# Mutations in a minibinder against COX assembly mitochondrial protein

The target was COX assembly mitochondrial protein from Endopterygota.

Target sequence: MSLEQQPAVDPHNPHGLGDPNDTRLRKVEREVLIPKIMRDRAKTEFCSKEVADFQECCKASSILMVATCRKQNSALKECLTQWYQNEAFKEECKQIYLQERADYRSTGIPKKHRLEKL

Starting binder sequence: GKSRAEELIEEFLEEMEEEGDDDPALKEDVNEVASAALPAFKEIEKKGVKDPDEALEYFDMRMLLAGLGPPLSAATERLLKKLRKKLIKLVESQ

Co-folded model of the target and the binder:
């Protein structure tokens, strides 16, 4: 193996998308993308009963959900809040995001495949 | 023609494009929030809701149903604050 890469290949930026091994985060990644992962995972992995209860109540109630679904609304918000404030969960979601970004930067394959896992 | 609900959501999108950078991730979040808000605005308009507090409470529940309710990141909270102001304008125009 040579001591240097050829000029057309940069292992620290193989597709011009950034360094796959960089763990620094931009503001939009910290404030938008990682919280989105947190919301999605809390909803599907930990608060799914509360989501289902709220959805079922709202399905039966158009504008009337304001009066008829307050308990379900509160239960869902309380469940989501505990996970959103959990620091270990936040760190796990950050690592998930960093892995997805590293995969994208390494392969050039866009992140739109994440919706296909569902 | 466009309904008043549609006009207000389009105003929101134009304002966010003027304020935000061109980051695709931020644009995607703005579009997700707008897509969830539009049906709620349309229902408020269709039902002719005249009480702003009722409209806001309904809107907040519809956003929670779409996965965009409390707890919220600061970024999402800012977007919802702007949409609530638009919703008040809708209610006042009725």
């Amino acid at each position: 193996m040579s001591l240097e890469q050829q000029p057309a290949v940069d292992p620290h930026n193989p597709h011009g998308l950034g360094d796959p091994n960089d763990t620094r985060l931009r503001k939009v990644e910290r404030e938008v993308l990682i919280p989105k992962i947190m919301r999605d995972r809390a909803k599907t992995e930990f608060c799914s009963k509360e989501v289902a209860d709220f959805q079922e109540c709202c399905k039966a109630s158009s504008i009337l959900m304001v009066a008829t679904c307050r308990k379900q609304n509160s239960a869902l918000k309380e469940c989501l809040t505990q996970w959103y404030q959990n620091e270990a969960f936040k760190e796990e979601c950050k690592q998930i995001y960093l892995q997805e970004r590293a995969d994208y930067r390494s392969t050039g394959i866009p992140k739109k495949h994440r919706l296909e896992k569902l | 023609g466009k309904s008043r609900a549609e006009e207000l959501i389009e105003e929101f999108l134009e304002e966010m494009e003027e304020e935000g950078d061109d980051d695709p991730a931020l644009k995607e979040d703005v579009n997700e929030v707008a897509s969830a808000a539009l049906p709620a605005f349309k229902e408020i308009e269709k039902k002719g809701v005249k009480d702003p507090d009722e409209a806001l409470e309904y809107f907040d529940m519809r956003m929670l149903l779409a996965g965009l309710g409390p707890p919220l990141s600061a970024a999402t909270e800012r977007l919802l604050k702007k949409l609530r102001k638009k919703l008040i304008k809708l209610v006042e125009s009725q």

All structures and outcomes here were computed predictions, untested by experiment.

## Candidate 1: K47R

Once K47R was introduced, predicted binding became neither tighter nor weaker. In binder helix 2, Lys47 had grazed target Ser62, whereas arginine hydrogen-bonded to it and lay against target Ile63. Binder Glu43 lost its own bond to that serine, so the changes may have cancelled.

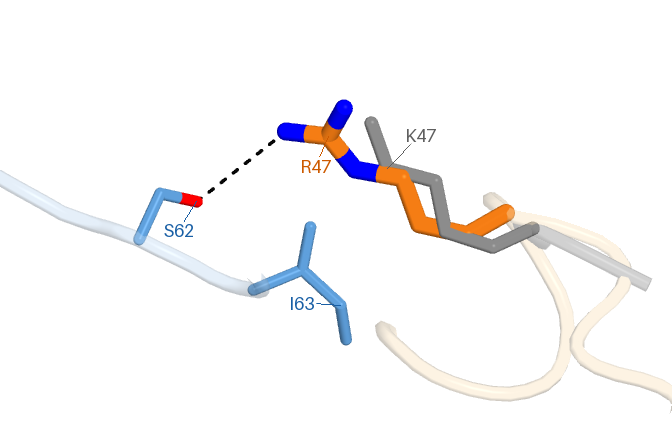
K47R beside target Ser62 and Ile63, with the old side chain gray, the new one orange and target residues blue. Each close-up shows one of several predicted models, with close polar atoms joined by dashes; the description keeps to bonds found in a majority of the models.

## Candidate 2: Y58F

Introduced into helix 3, Y58F was a neutral change for predicted binding. Both rings rested on target Ile63, Met65 and Val66, suggesting that this hydrophobic patch had little use for the tyrosine hydroxyl.

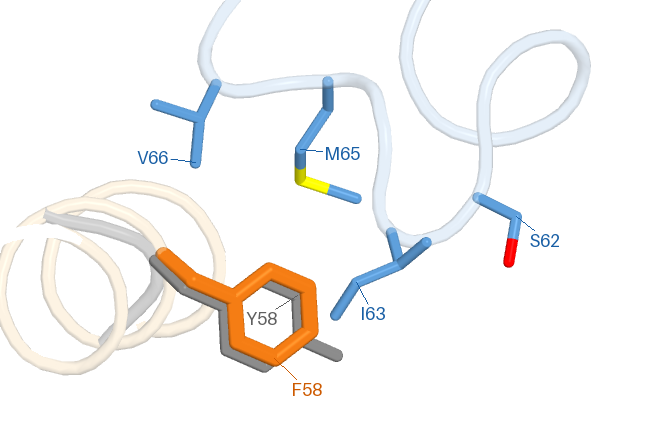
Y58F with target Ser62, Ile63, Met65 and Val66.

## Candidate 3: D23L

The binder bearing D23L was predicted to stick as well as the best design so far, still the starting sequence. This loop position traded a salt bridge with target Arg26 for nonpolar contact with target Val28, apparently an even exchange.

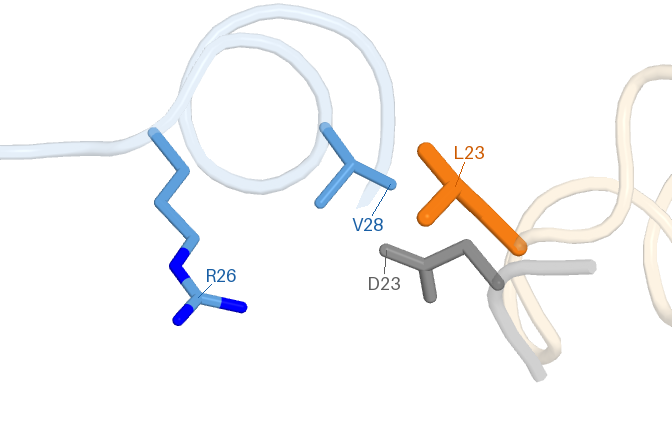
D23L with target Arg26 and Val28.

## Candidate 4: A74S

With A74S, the binder was predicted to bind more avidly. Ala74, in binder helix 4, had made no stable target contact, and serine only brushed target Glu31. A small polar residue might suit that acidic neighbour, but so faint a contact did not explain the gain. The mutation was carried forward.

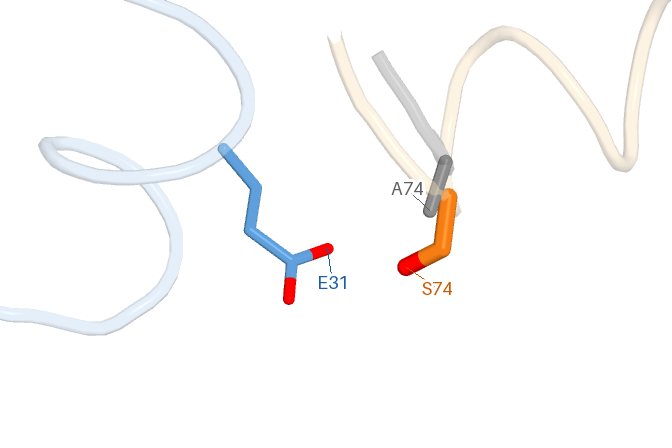
A74S with target Glu31.

## Candidate 5: L72Q

Once L72Q was added to the A74S design, modelled binding grew neither tighter nor weaker. The binder's loop leucine had lain against target Pro35, Met38, Arg39 and Tyr84. Glutamine lost the methionine contact but hydrogen-bonded to the proline's backbone, perhaps in compensation. Leucine stayed.

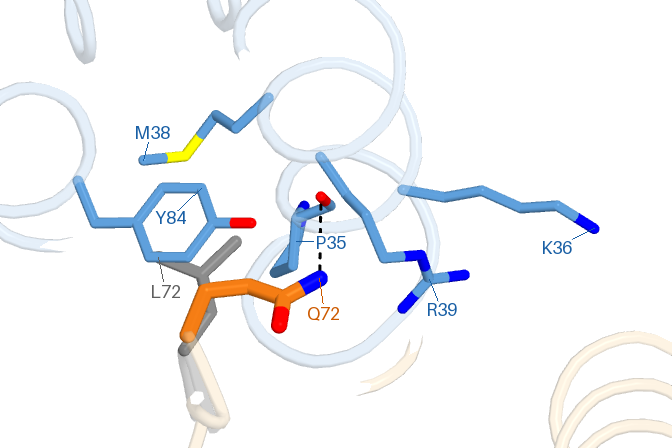
L72Q with target Pro35, Met38, Arg39 and Tyr84.

## Candidate 6: D29F

Introduced into helix 2, D29F was an improvement for predicted binding. Both side chains pressed against target Val32, but an aromatic ring probably suited that nonpolar surface better than a carboxylate, which is costly to remove from water. D29F joined A74S in the best design so far.

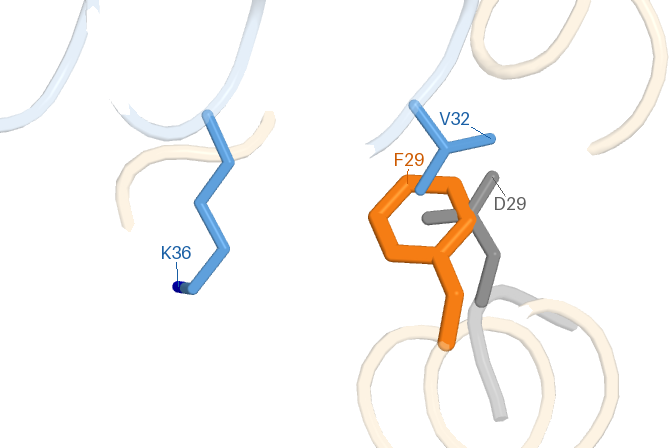
D29F with target Val32 and Lys36.

## Candidate 7: I44G

The binder bearing I44G was expected to stick as well as the best design so far. Removing this helix 2 side chain ended a marginal contact with target Ile63, and binder Glu43 lost its hydrogen bond to target Ser62. Neither interaction seemed essential.

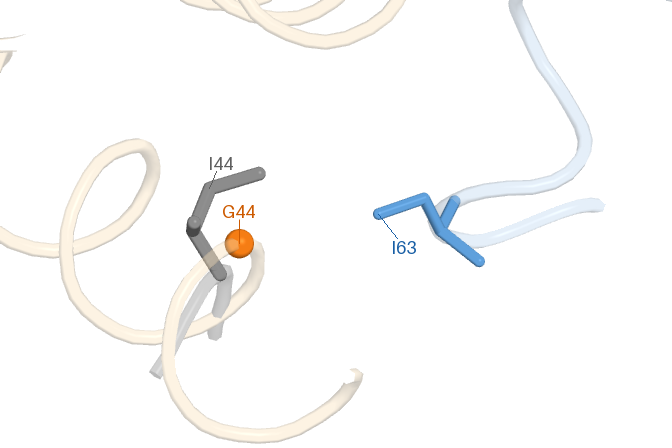
I44G with target Ile63.

## Candidate 8: F29L

With F29L, the binder was predicted to bind much as before. Leucine covered target Val32 as phenylalanine had, suggesting that this helix 2 position needed hydrophobic character more than an aromatic ring. The binder kept Phe29.

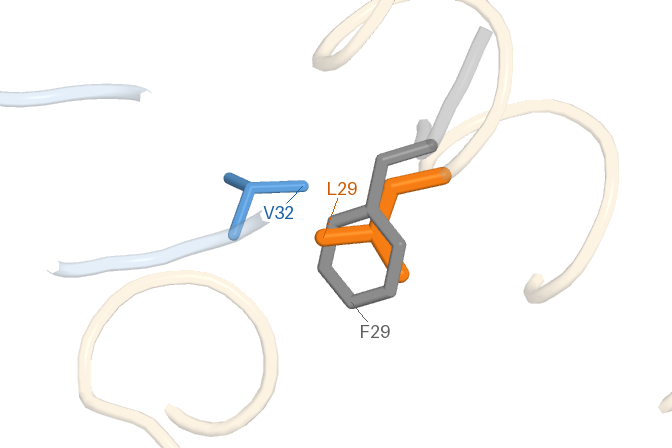
F29L with target Val32.

## Candidate 9: V49I

Once V49I was introduced, computed affinity neither rose nor fell. Either residue in this binder loop leaned on target Ile63, and the bond from binder Glu43 to target Ser62 disappeared. The extra carbon found no new partner.

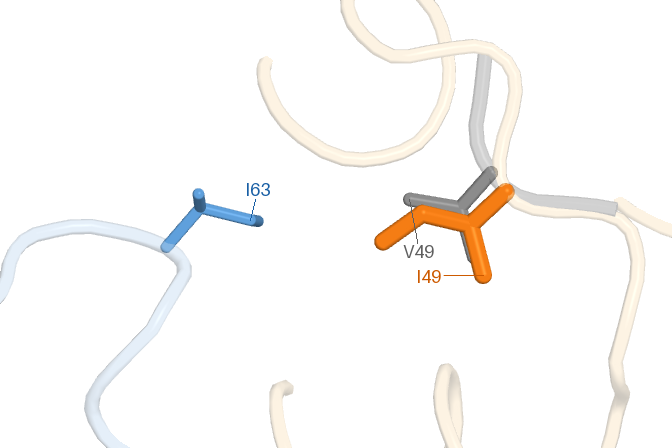
V49I with target Ile63.

## Candidate 10: E32D

In helix 2, E32D was a neutral mutation for predicted binding. Glutamate had formed a salt bridge with target Lys36, while the shorter aspartate made no lasting contact. The bridge probably contributed little, as is common when water competes for charged groups.

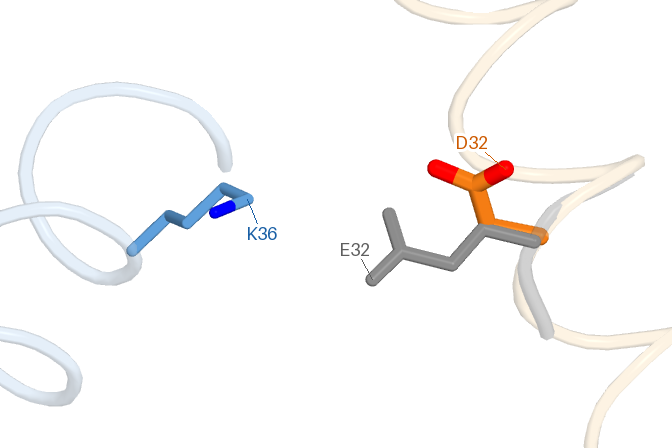
E32D with target Lys36.

## Candidate 11: G67W

The binder bearing G67W held on as well as the best design so far in the predictions. This loop residue kept its backbone hydrogen bond to target Arg39, and the indole reached target Lys43, Val51 and Leu76. Binder Glu54, Pro70 and Leu72 gained contacts while Pro71 and Ser73 lost some, so the bulk may have rearranged the interface without improving it.

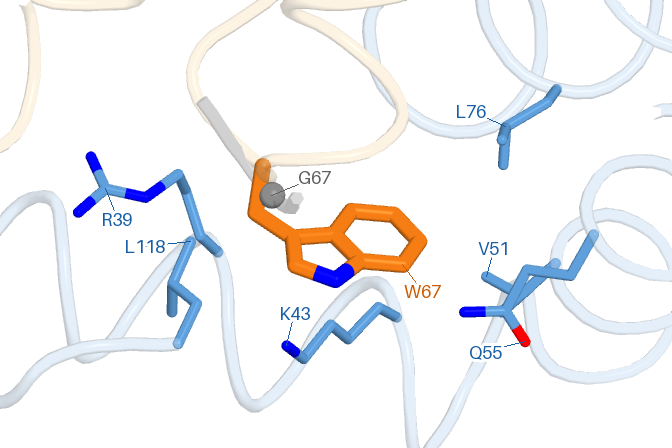
G67W with target Arg39, Lys43, Val51 and Leu76.

## Candidate 12: M61Y

With M61Y, the binder was expected to bind just as before. From helix 3, methionine had touched target Phe54, Met65, Val66, Arg70 and Asn73; tyrosine exchanged Arg70 for Cys69 in that set. Binder Leu65 also reached target Met65, while binder Ala25 left target Leu33. The site seemed to accept either large side chain.

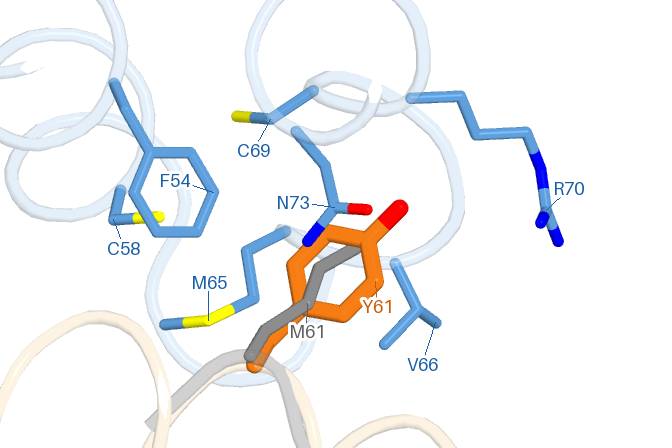
M61Y with target Phe54, Met65, Val66, Cys69, Arg70 and Asn73.

## Candidate 13: L26V

Once L26V was made in helix 2, predicted binding was neither stronger nor weaker. Valine settled against target Val28, which leucine had only skimmed. Binder Leu64, Pro70 and Leu72 added contacts too, possibly offset as binder Pro71 left target Thr81 and Tyr84 and binder Ser73 left target Pro35.

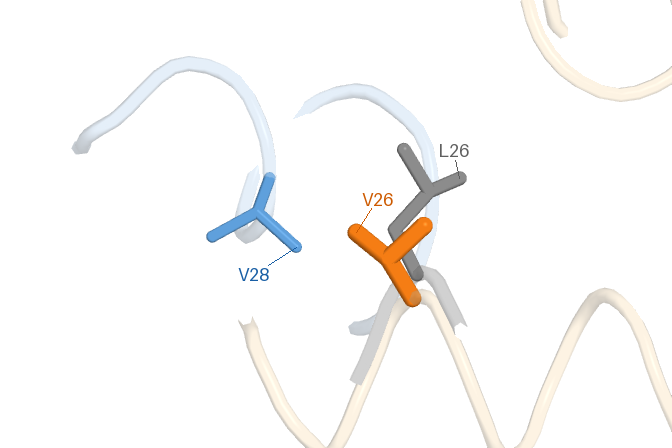
L26V with target Val28.

## Candidate 14: E32Y

Introduced into this binder, E32Y was neutral for modelled binding. Helix 2 lost its salt bridge to target Lys36, and tyrosine merely grazed target Glu116 and Lys117. As with E32D, the bridge appeared dispensable.

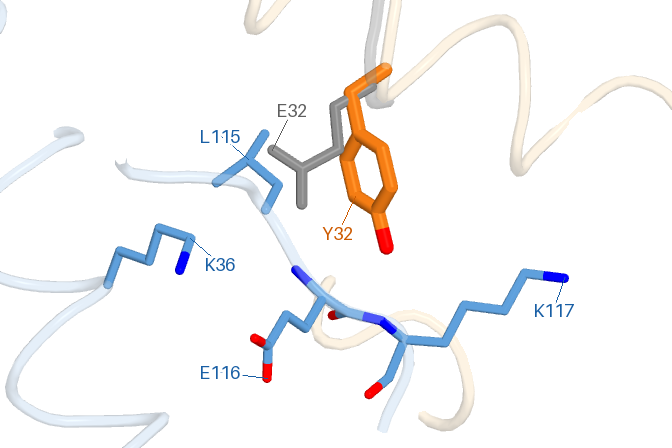
E32Y with target Lys36, Glu116 and Lys117.

## Candidate 15: L72Q

The binder bearing L72Q, now alongside both A74S and D29F, was predicted to stick better than the best design so far. In this background, the loop leucine had scarcely reached target Arg39 and Tyr84, whereas glutamine lay against both and against target Pro35. Binder Glu54, Leu64 and Pro70 gained contacts with target Ile63, Asn73 and Leu80 respectively, while binder Pro71 left target Thr81 and Tyr84.

The same mutation had been neutral before D29F, when leucine was well seated. Glutamine plausibly helped here because it replaced a residue that had become loosely engaged. It was carried forward.

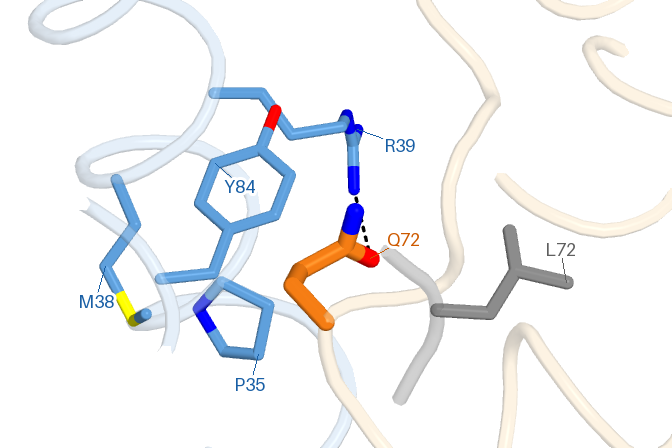
L72Q with target Pro35, Met38, Arg39 and Tyr84.

## Candidate 16: A75R

With A75R, the binder was predicted to bind as avidly as before. In helix 4, alanine had touched target Glu31 and made a backbone hydrogen bond to it. Arginine replaced that bond with a salt bridge but came near the positive charge of target Lys27, and binder Ser74 lost its own backbone bond to the glutamate. These costs may have cancelled the new attraction.

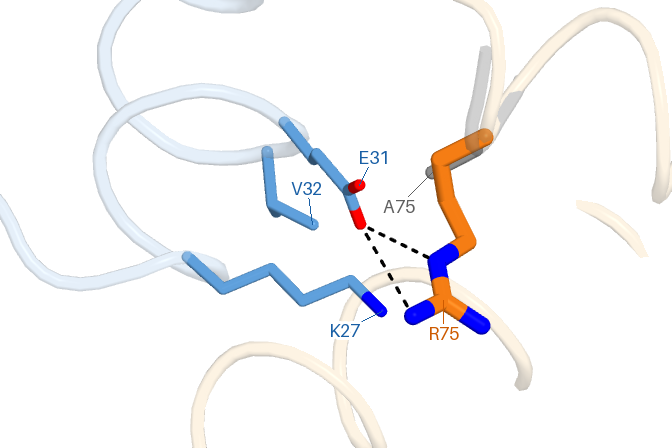
A75R with target Lys27, Glu31 and Val32.

## Candidate 17: E28I

Once E28I was introduced, computed binding became neither tighter nor looser. The helix 2 glutamate had only brushed target Lys117 and Leu118, and isoleucine found no steady partner, so there was probably little to lose.

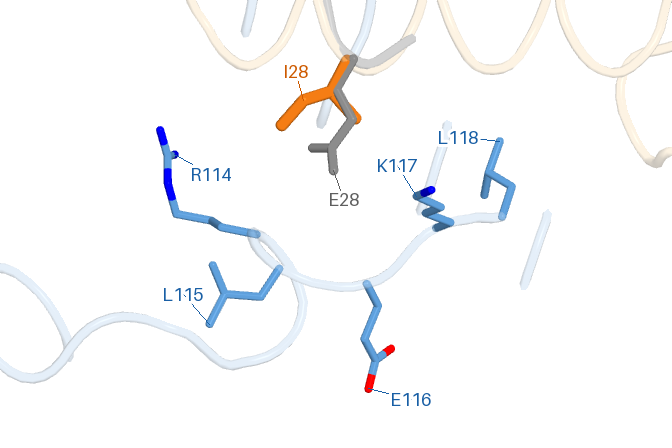
E28I with target Lys117, Leu118 and their neighbours.

## Candidate 18: E28Q

At the same position, E28Q was a neutral change for predicted binding. The uncharged amide shifted the faint contacts to target Leu115 and Glu116, again suggesting that this residue mattered little to the interface.

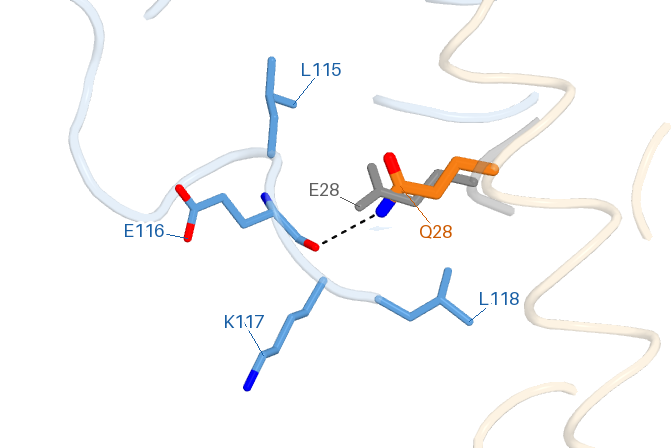
E28Q with target Leu115, Glu116, Lys117 and Leu118.

## The best design: D29F, L72Q and A74S

The best design overall carried D29F, L72Q and A74S, and it was predicted to be a far better binder than the starting sequence.

Final sequence: GKSRAEELIEEFLEEMEEEGDDDPALKEFVNEVASAALPAFKEIEKKGVKDPDEALEYFDMRMLLAGLGPPQSSATERLLKKLRKKLIKLVESQ

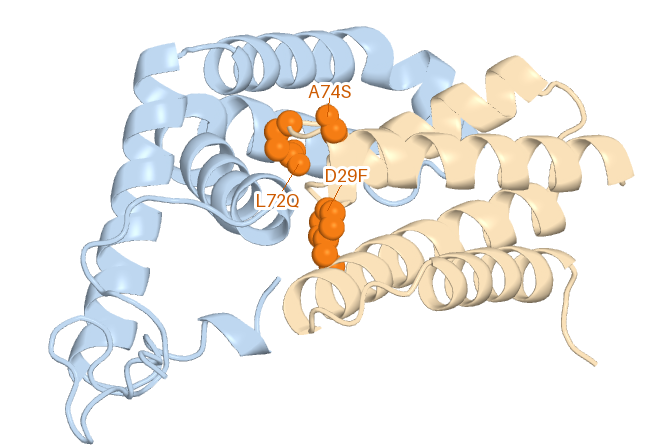
The whole final complex, with the target pale blue, the binder pale orange and the side chains changed by D29F, L72Q and A74S as orange spheres.

## What the predictions favored

The modelled interface centred on large, mostly nonpolar side chains in binder helix 3. Binder Tyr58 and Met61 together covered target Ile63, Met65 and Val66, with phenylalanine accepted at 58 and tyrosine at 61. Binder Leu64 and Leu65 met target Phe54, and binder Pro70 met target Lys77, Leu80 and Tyr84, although these binder positions were never varied.

Around that centre, the predictions favored a hydrophobic residue at binder position 29, either phenylalanine or leucine, facing target Val32. They favored glutamine at 72 once Phe29 was present, and serine over alanine at 74, where binder residues 73 to 75 hydrogen-bonded to target Glu31.

The clearest thing to avoid was aspartate against target Val32. The predictions also gave no reward for tryptophan at binder position 67, arginine at 75 near target Lys27, or mutations at 28 and 32 near the target's C-terminal end. New contacts often brought no predicted gain when others were lost in exchange.